# A nanobody against the strands of an SHSP domain

An arginine stood out in the site on this target, an SHSP domain-containing protein from Pseudomonadota. Lying in a strand, it offered a binder three kinds of chemistry: a backbone open to hydrogen bonds, a long side chain to rest against, and a positive charge. All structures and binding effects described here came from computation, and none was measured.

Target sequence: MSSRDLTMWMWAEACRLLEQAERRHRQFFRLGDLGGAQLAWEPPVDIFEDEGGILIVVALPGVPAERIEVSIDARTVVVRARRQIPFGARSVAIHRLEIPHGYFERRIQLPATQLELGARELIDGCLILSMRKVR

Starting nanobody: EVQLVESGGGVVQPGGSLRLSCAASGFSSFPSFMYWYRQAAGIERELIARIFLFGLTTYVDSVKGRFTISRDNSENTMYLQMNSLRAEDTGLYYCAALPDGSVKIGAEKYWGQGTLVTVSS

Computed backbone of the complex, before any changes:
């Protein structure tokens, strides 16, 4: 195998990993809907960190604040939400229904740092959460 | 004993600049989410800018490119740099903060007393 062939293989593998990482930011069904479990969408999240804290951004398009529940268990943040499809007049044809509706649940494992709850706000369809580091 | 105290308001000509300050005291830590609002006479108080932990910011369209919000966590102070001021920017400017540790989205904000900005020739 020439060094050029290895370089091309490594480039192809890097592109594959980038595409795979990009896919992981998309929503997926959560399997496990039997035995009382509820089928839920996993909303995409962004997580930022610096010396002072952690900022978490969760995509919840069309979800009102009163249907969002945030809980913290040890170092896991759990975001639960519910979205209903808006109903209009009768005789509505659905040509495409791709924005998730129903139940949403995302579990977010945080670093091992001692953390305390900061603030939270819903802005432009995103839930924004802050966590402060305690030393 | 939580307080937000605004300063830096005044009278300025159109096209001029002002820098507002908001000093926070009595908080256990400088709040993660802080805001500038303004209120013109006879109008509801309106949000104009937000600043989050790490210095991430959002602005309403009417002030984008002219106003810059910033924070100094070591001094527990938030700022609003206002450039290219217009007559419609006249109003009472309020500092606000969301309490850290609230479990409720949309918790009530702490508010300052406001500082007056007048843009006139």
């Amino acid at each position: 195998m020439s060094s050029r062939d290895l370089t091309m293989w490594m480039w192809a593998e890097a592109c594959r990993l980038l595409e795979q990482a990009e896919r992981r930011h998309r929503q997926f069904f959560r399997l496990g809907d039997l035995g009382g479990a509820q089928l839920a969408w996993e909303p995409p999240v962004d997580i930022f960190e610096d010396e002072g804290g952690i900022l978490i951004v969760v995509a919840l398009p069309g979800v009102p604040a009163e249907r969002i529940e945030v809980s913290i268990d040890a170092r896991t943040v759990v975001v639960r939400a519910r979205r209903q499809i808006p109903f209009g007049a009768r005789s509505v044809a659905i040509h495409r229904l791709e924005i998730p509706h129903g139940y949403f649940e995302r579990r977010i494992q945080l670093p091992a740092t001692q953390l305390e709850l900061g603030a939270r706000e819903l802005i432009d369809g995103c839930l924004i959460l802050s966590m402060r580091k305690v030393r | 004993e939580v307080q937000l105290v605004e300063s830096g308001g005044g009278v300025v000509q159109p096209g001029g600049s002002l820098r507002l300050s908001c000093a926070a005291s009595g908080f256990s830590s400088f709040p993660s989410f802080m805001y500038w609002y303004r209120q013109a006479a006879g109008i509801e108080r309106e949000l104009i800018a937000r600043i989050f932990l790490f210095g991430l910011t959002t602005y309403v369209d009417s002030v984008k490119g002219r106003f810059t919000i910033s924070r100094d966590n070591s001094e527990n102070t938030m700022y609003l740099q206002m450039n290219s001021l217009r007559a419609e920017d006249t109003g009472l400017y309020y500092c606000a903060a969301l309490p850290d540790g609230s479990v409720k989205i949309g918790a009530e904000k702490y508010w300052g007393q406001g500082t007056l900005v007048t843009v006139s020739s």

Residues are numbered sequentially along each chain, not by an antibody scheme. The arginine was target R120, and the binder's CDR3 loop ran beside it. CDR1 reached target E121, S130 and R132, while CDR2 covered target I123, I128 and a patch extending from F48 to L55.

## CDR1 and CDR2 across the target's strands

The first mutant, S32->W in CDR1, was predicted to bind far worse than the starting design. The serine had made a hydrogen bond to target S130, whereas the tryptophan version could not be placed reliably on the target. A large indole ring probably did not fit where a small hydroxyl had served.

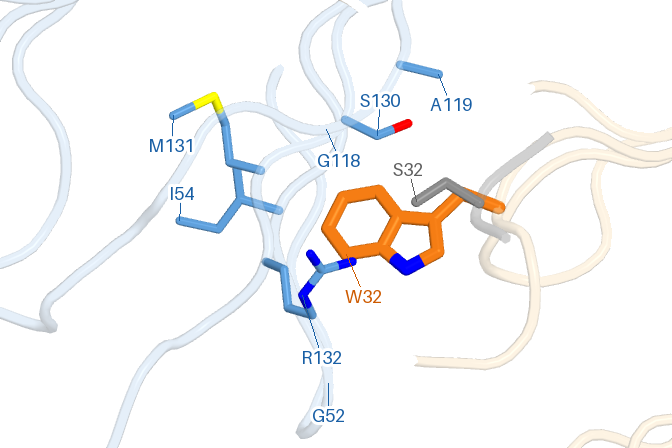
Binder mutation S32->W, with the old side chain gray, the new one orange and target residues, including A119, S130 and R132, blue. Each close-up shows one of several predicted models, with close polar atoms joined by dashes; the description keeps to bonds found in a majority of the models.

Pairing L53->G in CDR2 with S102->T in CDR3 left the ranking about level with the start, which remained the best design so far. Binder position 53 lost its contact with target G53, and the threonine only grazed target G118 and R120, where serine had made a backbone hydrogen bond to R120. Binder I105 also lost contact with that arginine. Two gains may have compensated: binder L56 met target L55, and binder K109 formed a salt bridge with target E121.

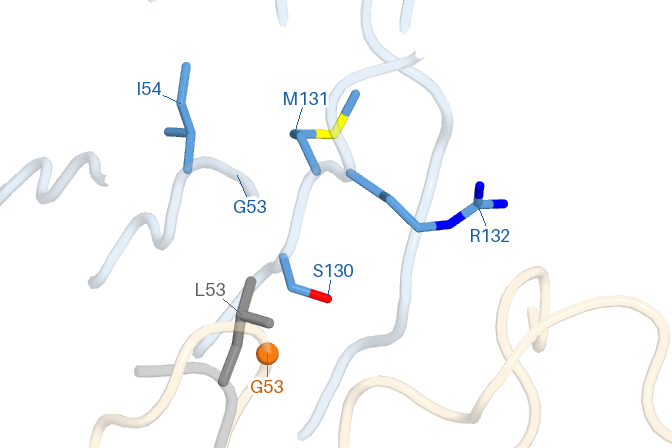
Binder mutation L53->G, shown with target G53, I54 and S130 to R132.

The combination of F30->E in CDR1 and F54->N in CDR2 ranked far lower than the start. Binder F30 had made no lasting contact with the target, while F54 had lain against target F48, E49, D50, G53, I54 and L55. Exchanging both rings for polar groups left no trustworthy model of the complex, and this mutant alone could not show which exchange was responsible.

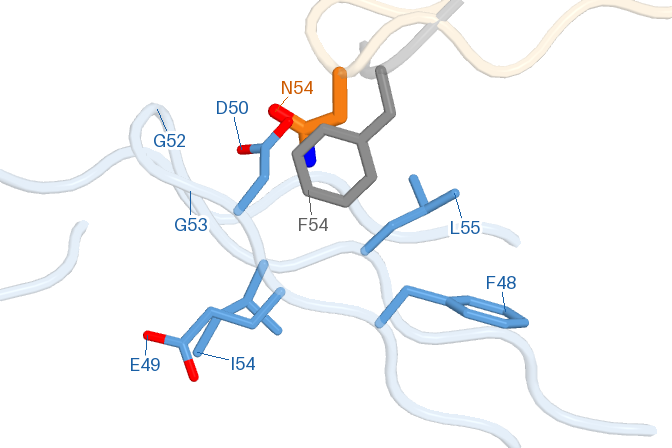
Binder mutation F54->N beside target F48 to D50 and G52 to L55.

In CDR1, S29->N was predicted to be harmless but brought no gain and was not kept. Serine had both touched target R132 and hydrogen-bonded to it, and asparagine retained the contact without the bond. That bond therefore seemed to contribute little.

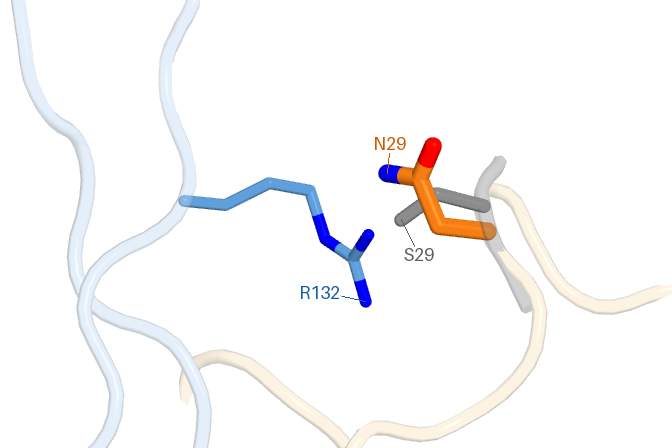
Binder mutation S29->N next to target R132.

A mutant joining F54->N with V103->S in CDR3 outperformed the start in silico, and both mutations were carried forward. Of the broad patch that phenylalanine had covered, asparagine touched only target L55, although binder L56 now reached target F48. Serine preserved valine's backbone hydrogen bond to target R120, and binder G106 added a bond between its own backbone and the arginine's.

Closer backbone pairing could explain the gain, but neither mutation was tested alone. The ring at binder position 54 was evidently dispensable here, which cast suspicion on F30->E in the earlier pair.

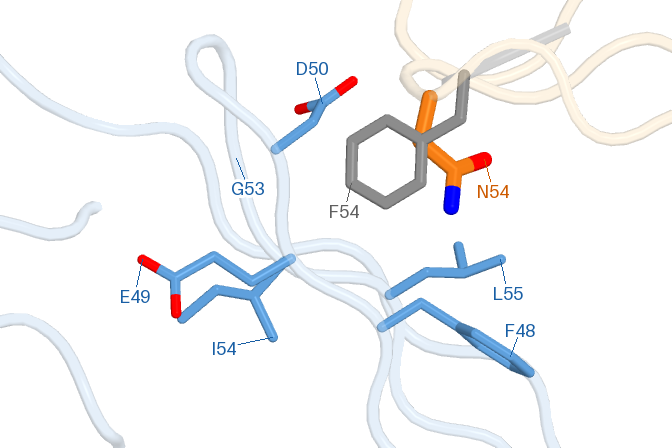
Binder mutation F54->N, with target residues including F48, D50 and L55.

Made alone on this new background, L53->G was predicted to impair binding severely. The leucine had rested against target G53, and without it no dependable bound arrangement emerged. Glycine removes a side chain and loosens the backbone, yet it had been tolerated earlier alongside S102->T. One possibility was that CDR2 relied more on its leucine once the neighboring F54 was gone, though the two mutants also differed in CDR3.

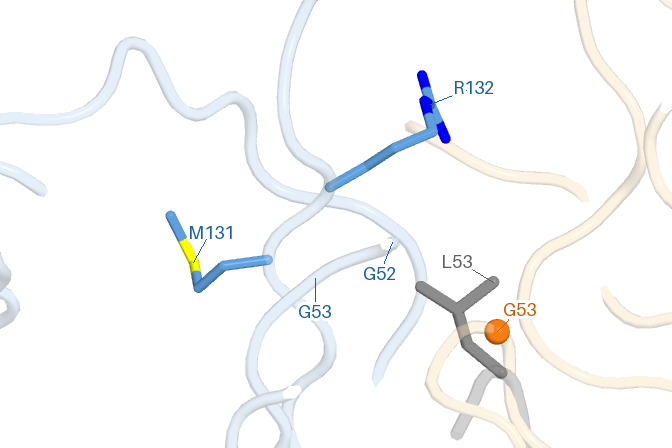
Binder mutation L53->G near target G52, G53, M131 and R132.

## CDR3 along the R120 strand

The D100->Y mutant ranked far below the best design so far. Binder D100 had sat against target G118 and formed a salt bridge with target R132, while the tyrosine mutant's position on the target was uncertain. Losing the negative charge, adding a bulky ring, or both could have accounted for the drop.

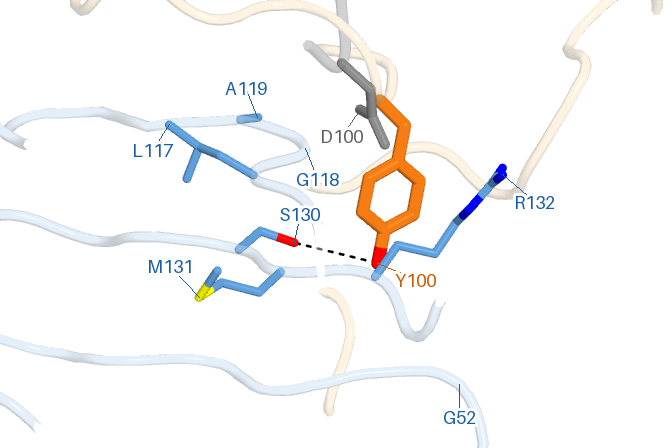
Binder mutation D100->Y amid target residues including G118, A119 and R132.

Further along the loop, S103->E was predicted to improve binding and became part of the best design so far. Glutamate maintained the backbone hydrogen bond to target R120 and also lay against that residue. Its greater reach probably helped, and a negative charge suits the neighborhood of an arginine, although no salt bridge was seen.

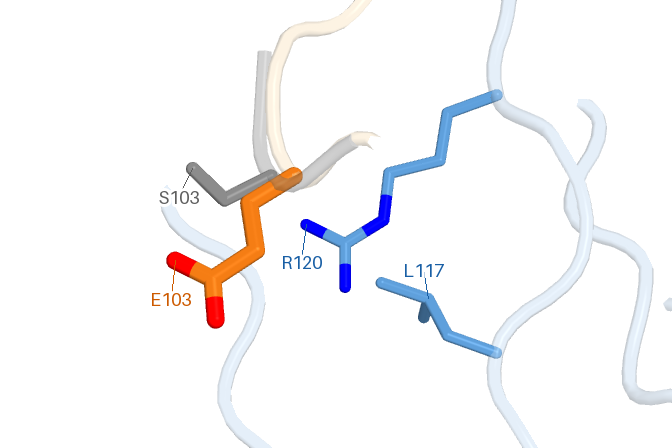
Binder mutation S103->E with target L117 and R120.

With I105->L, the design underperformed in silico by a wide margin. Both isomers touched target A65, I68, R120, E121 and L127, so the local contacts did not explain the result. Elsewhere, binder G106 lost its backbone bond to target R120, and binder L53 parted from target G53. Leucine branches one carbon further from the backbone than isoleucine, and that difference in shape may have shifted how the nanobody sat.

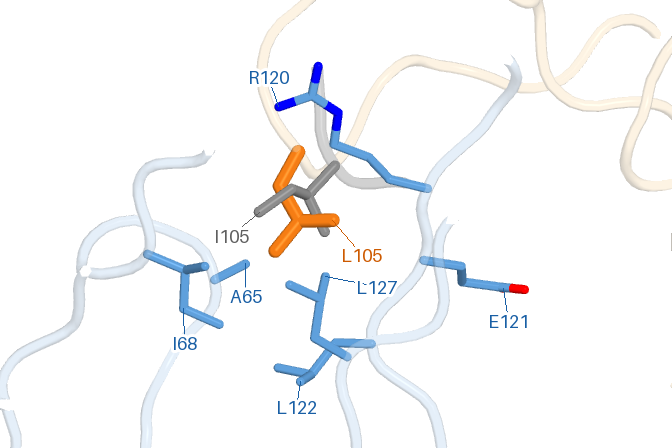
Binder mutation I105->L facing target A65, I68, R120 to L122 and L127.

## CDR2 and the patch around target F48

The L56->T mutant was predicted to bind worse and was set aside. Binder L56 had touched target F48, but the shorter, more polar threonine found no stable partner. Contacts from binder F52 to target I128 and from binder L53 to target G53 also disappeared, suggesting that the leucine had helped seat the wider loop.

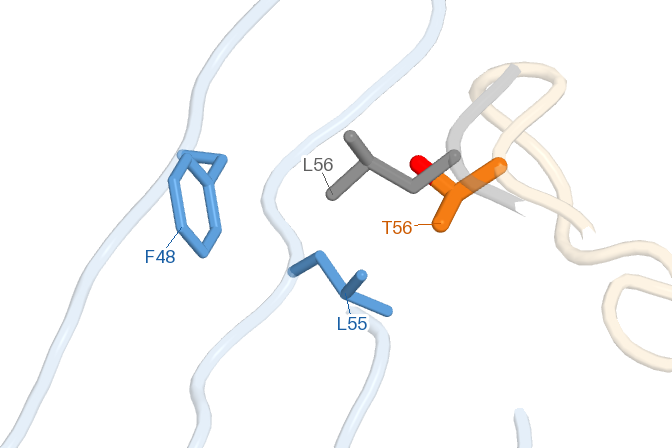
Binder mutation L56->T alongside target F48 and L55.

At the adjacent position, G55->I ranked higher than the best design so far and was retained. Glycine had made no persistent contact, whereas isoleucine reached target F48, E49, D50 and L55, much of the surface once covered by binder F54. Binder F33 also gained target L129 and S130, and binder L53 gained target I54.

In exchange, binder L56 gave up target F48, and binder S32 lost a hydrogen bond it had by then formed with target R132. Covering a partly hydrophobic patch with a nonpolar side chain apparently outweighed those losses.

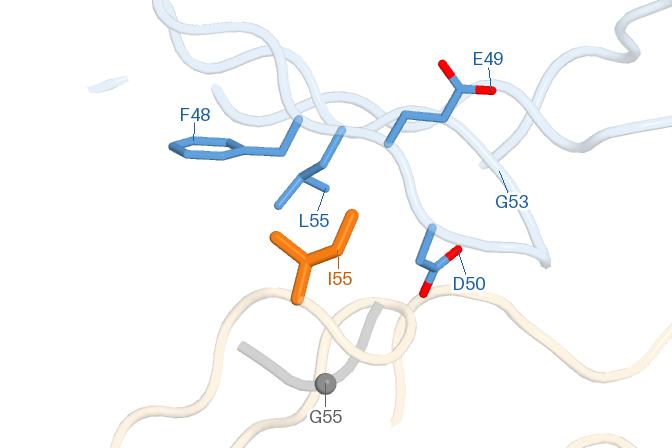
Binder mutation G55->I with target F48, E49, D50, G53 and L55.

## CDR1 and CDR3 around target R120 and E121

F33->W in CDR1 was predicted to be very harmful. Phenylalanine had spanned the middle of the site, touching target L55, A119 to E121 and I128 to S130. Tryptophan gained a hydrogen bond to target S130 but lost L55, R120 and L129. Binder S32 also lost its bond to target S130, and binder Y35 no longer lay against target E121. The larger ring seemed to fit poorly and disturb its neighbors.

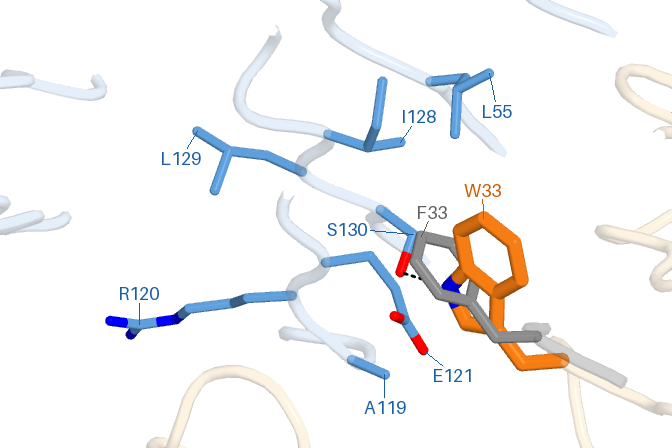
Binder mutation F33->W among target L55, A119 to E121 and I128 to S130.

Together, S29->D and I105->F made little difference to predicted binding, and neither was carried forward. Aspartate replaced serine's hydrogen bond to target R132 with a salt bridge, but also came near the negative charge of target E116. Phenylalanine touched the same target residues as isoleucine had. Binder S102 gained a backbone hydrogen bond to target R120 as binder G106 lost its own, and binder L98 left target E121. Gains and losses may have cancelled, so neither mutation could be called neutral by itself.

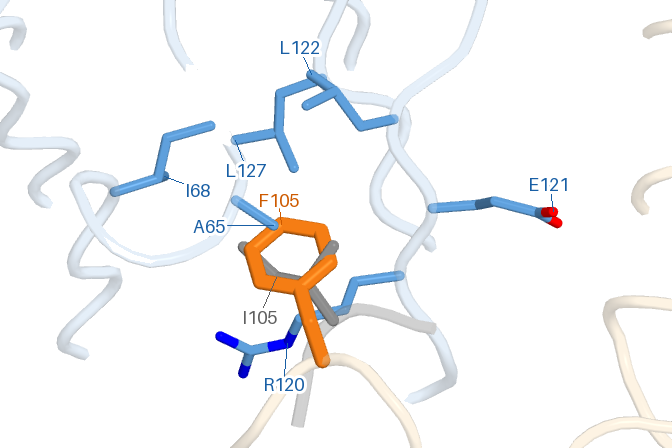
Binder mutation I105->F, shown with target residues including A65, I68 and L127.

Shortening the CDR3 glutamate through E103->D gave a mutant that ranked about the same, so glutamate stayed. Both acids made the backbone hydrogen bond to target R120, though the bond from binder G106 was lost. Glutamate's additional contact with the arginine was already absent on this background, suggesting that charge might matter more than length. The result also indicated that losing the G106 bond was unlikely to explain the leucine mutant at position 105 on its own.

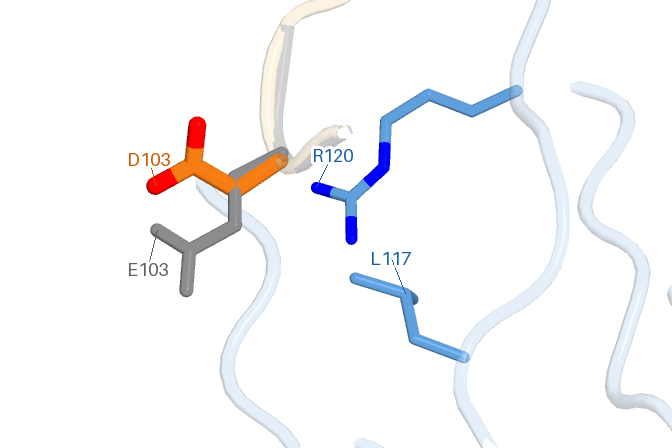
Binder mutation E103->D beside target L117 and R120.

Back in CDR1, F33->E was predicted to bind far worse. Of the ring's extensive packing, glutamate retained only that with target A119. It hydrogen-bonded to target S130, while binder S32 lost its bond there and binder E103 regained its contact with target R120. The new carboxylate also lay close to target E121, so charge repulsion probably compounded the loss of nonpolar surface.

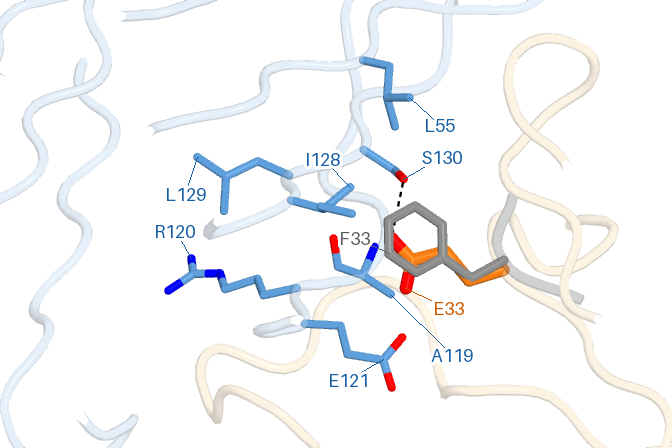
Binder mutation F33->E with target residues including A119, E121 and S130.

The double mutant carrying L53->I in CDR2 and I105->Y in CDR3 ranked lower than the best design so far. At binder position 53, isoleucine kept target G53 but traded I54 and L55 for G52 and S130. Tyrosine held on to target A65 and R120 while losing I68, E121 and L127.

Binder R50 gained a salt bridge with target E121 and binder E103 reached target L117, but binder L98 lost target E121 and binder G106 lost its backbone bond. Tyrosine's hydroxyl may have suited the nonpolar residues around position 105 poorly, although the effects of the two mutations could not be separated.

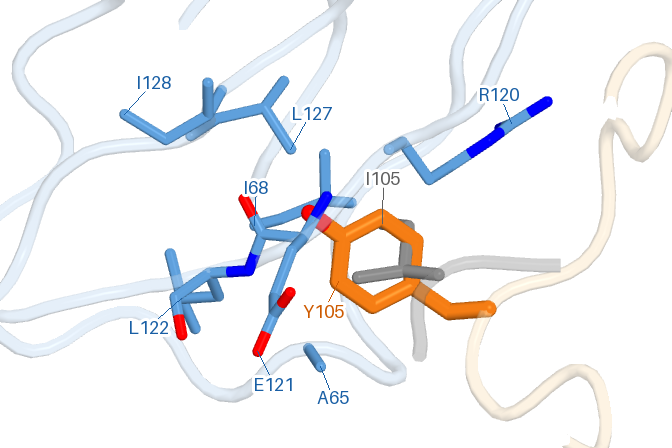
Binder mutation I105->Y near target residues including A65, I68, R120 and L127.

## The interface as a whole

The best design overall was the one obtained with G55->I. It differed from the start by F54->N, G55->I and V103->E, the last by way of serine, and was predicted to bind far better. In its confidently modelled complex, binder N54 made a backbone hydrogen bond to target D50, while binder I55 covered the adjoining patch.

Final nanobody: EVQLVESGGGVVQPGGSLRLSCAASGFSSFPSFMYWYRQAAGIERELIARIFLNILTTYVDSVKGRFTISRDNSENTMYLQMNSLRAEDTGLYYCAALPDGSEKIGAEKYWGQGTLVTVSS

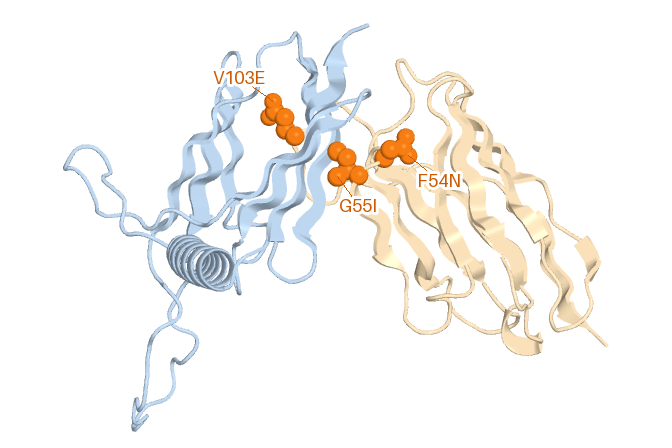
The whole final complex, with the target pale blue, the binder pale orange and the side chains that differ from the start as orange spheres.

The predictions favored a binder with closely fitted nonpolar side chains: phenylalanine at 33 in the middle of the site, isoleucine at 105 against target A65, I68 and L127, and L53, I55 and L56 over the stretch from target F48 to L55. Around these, they favored a small hydrogen-bonding serine at binder position 32, aspartate at 100 opposite target R132, and either acid at 103, within a CDR3 whose backbone paired with the target's R120 strand. Binder position 29 appeared tolerant of small polar residues, and 54 did not need a ring.

The predictions argued against large aromatics at binder positions 32 and 100, a bigger ring or an acid at 33, threonine at 56, and glycine at 53 once F54 had been replaced. An acid at 30 and tyrosine at 105 remained suspect, each having been tried only in a pair. Hydrophobic character alone was not enough at 105, where even leucine was predicted to weaken binding sharply.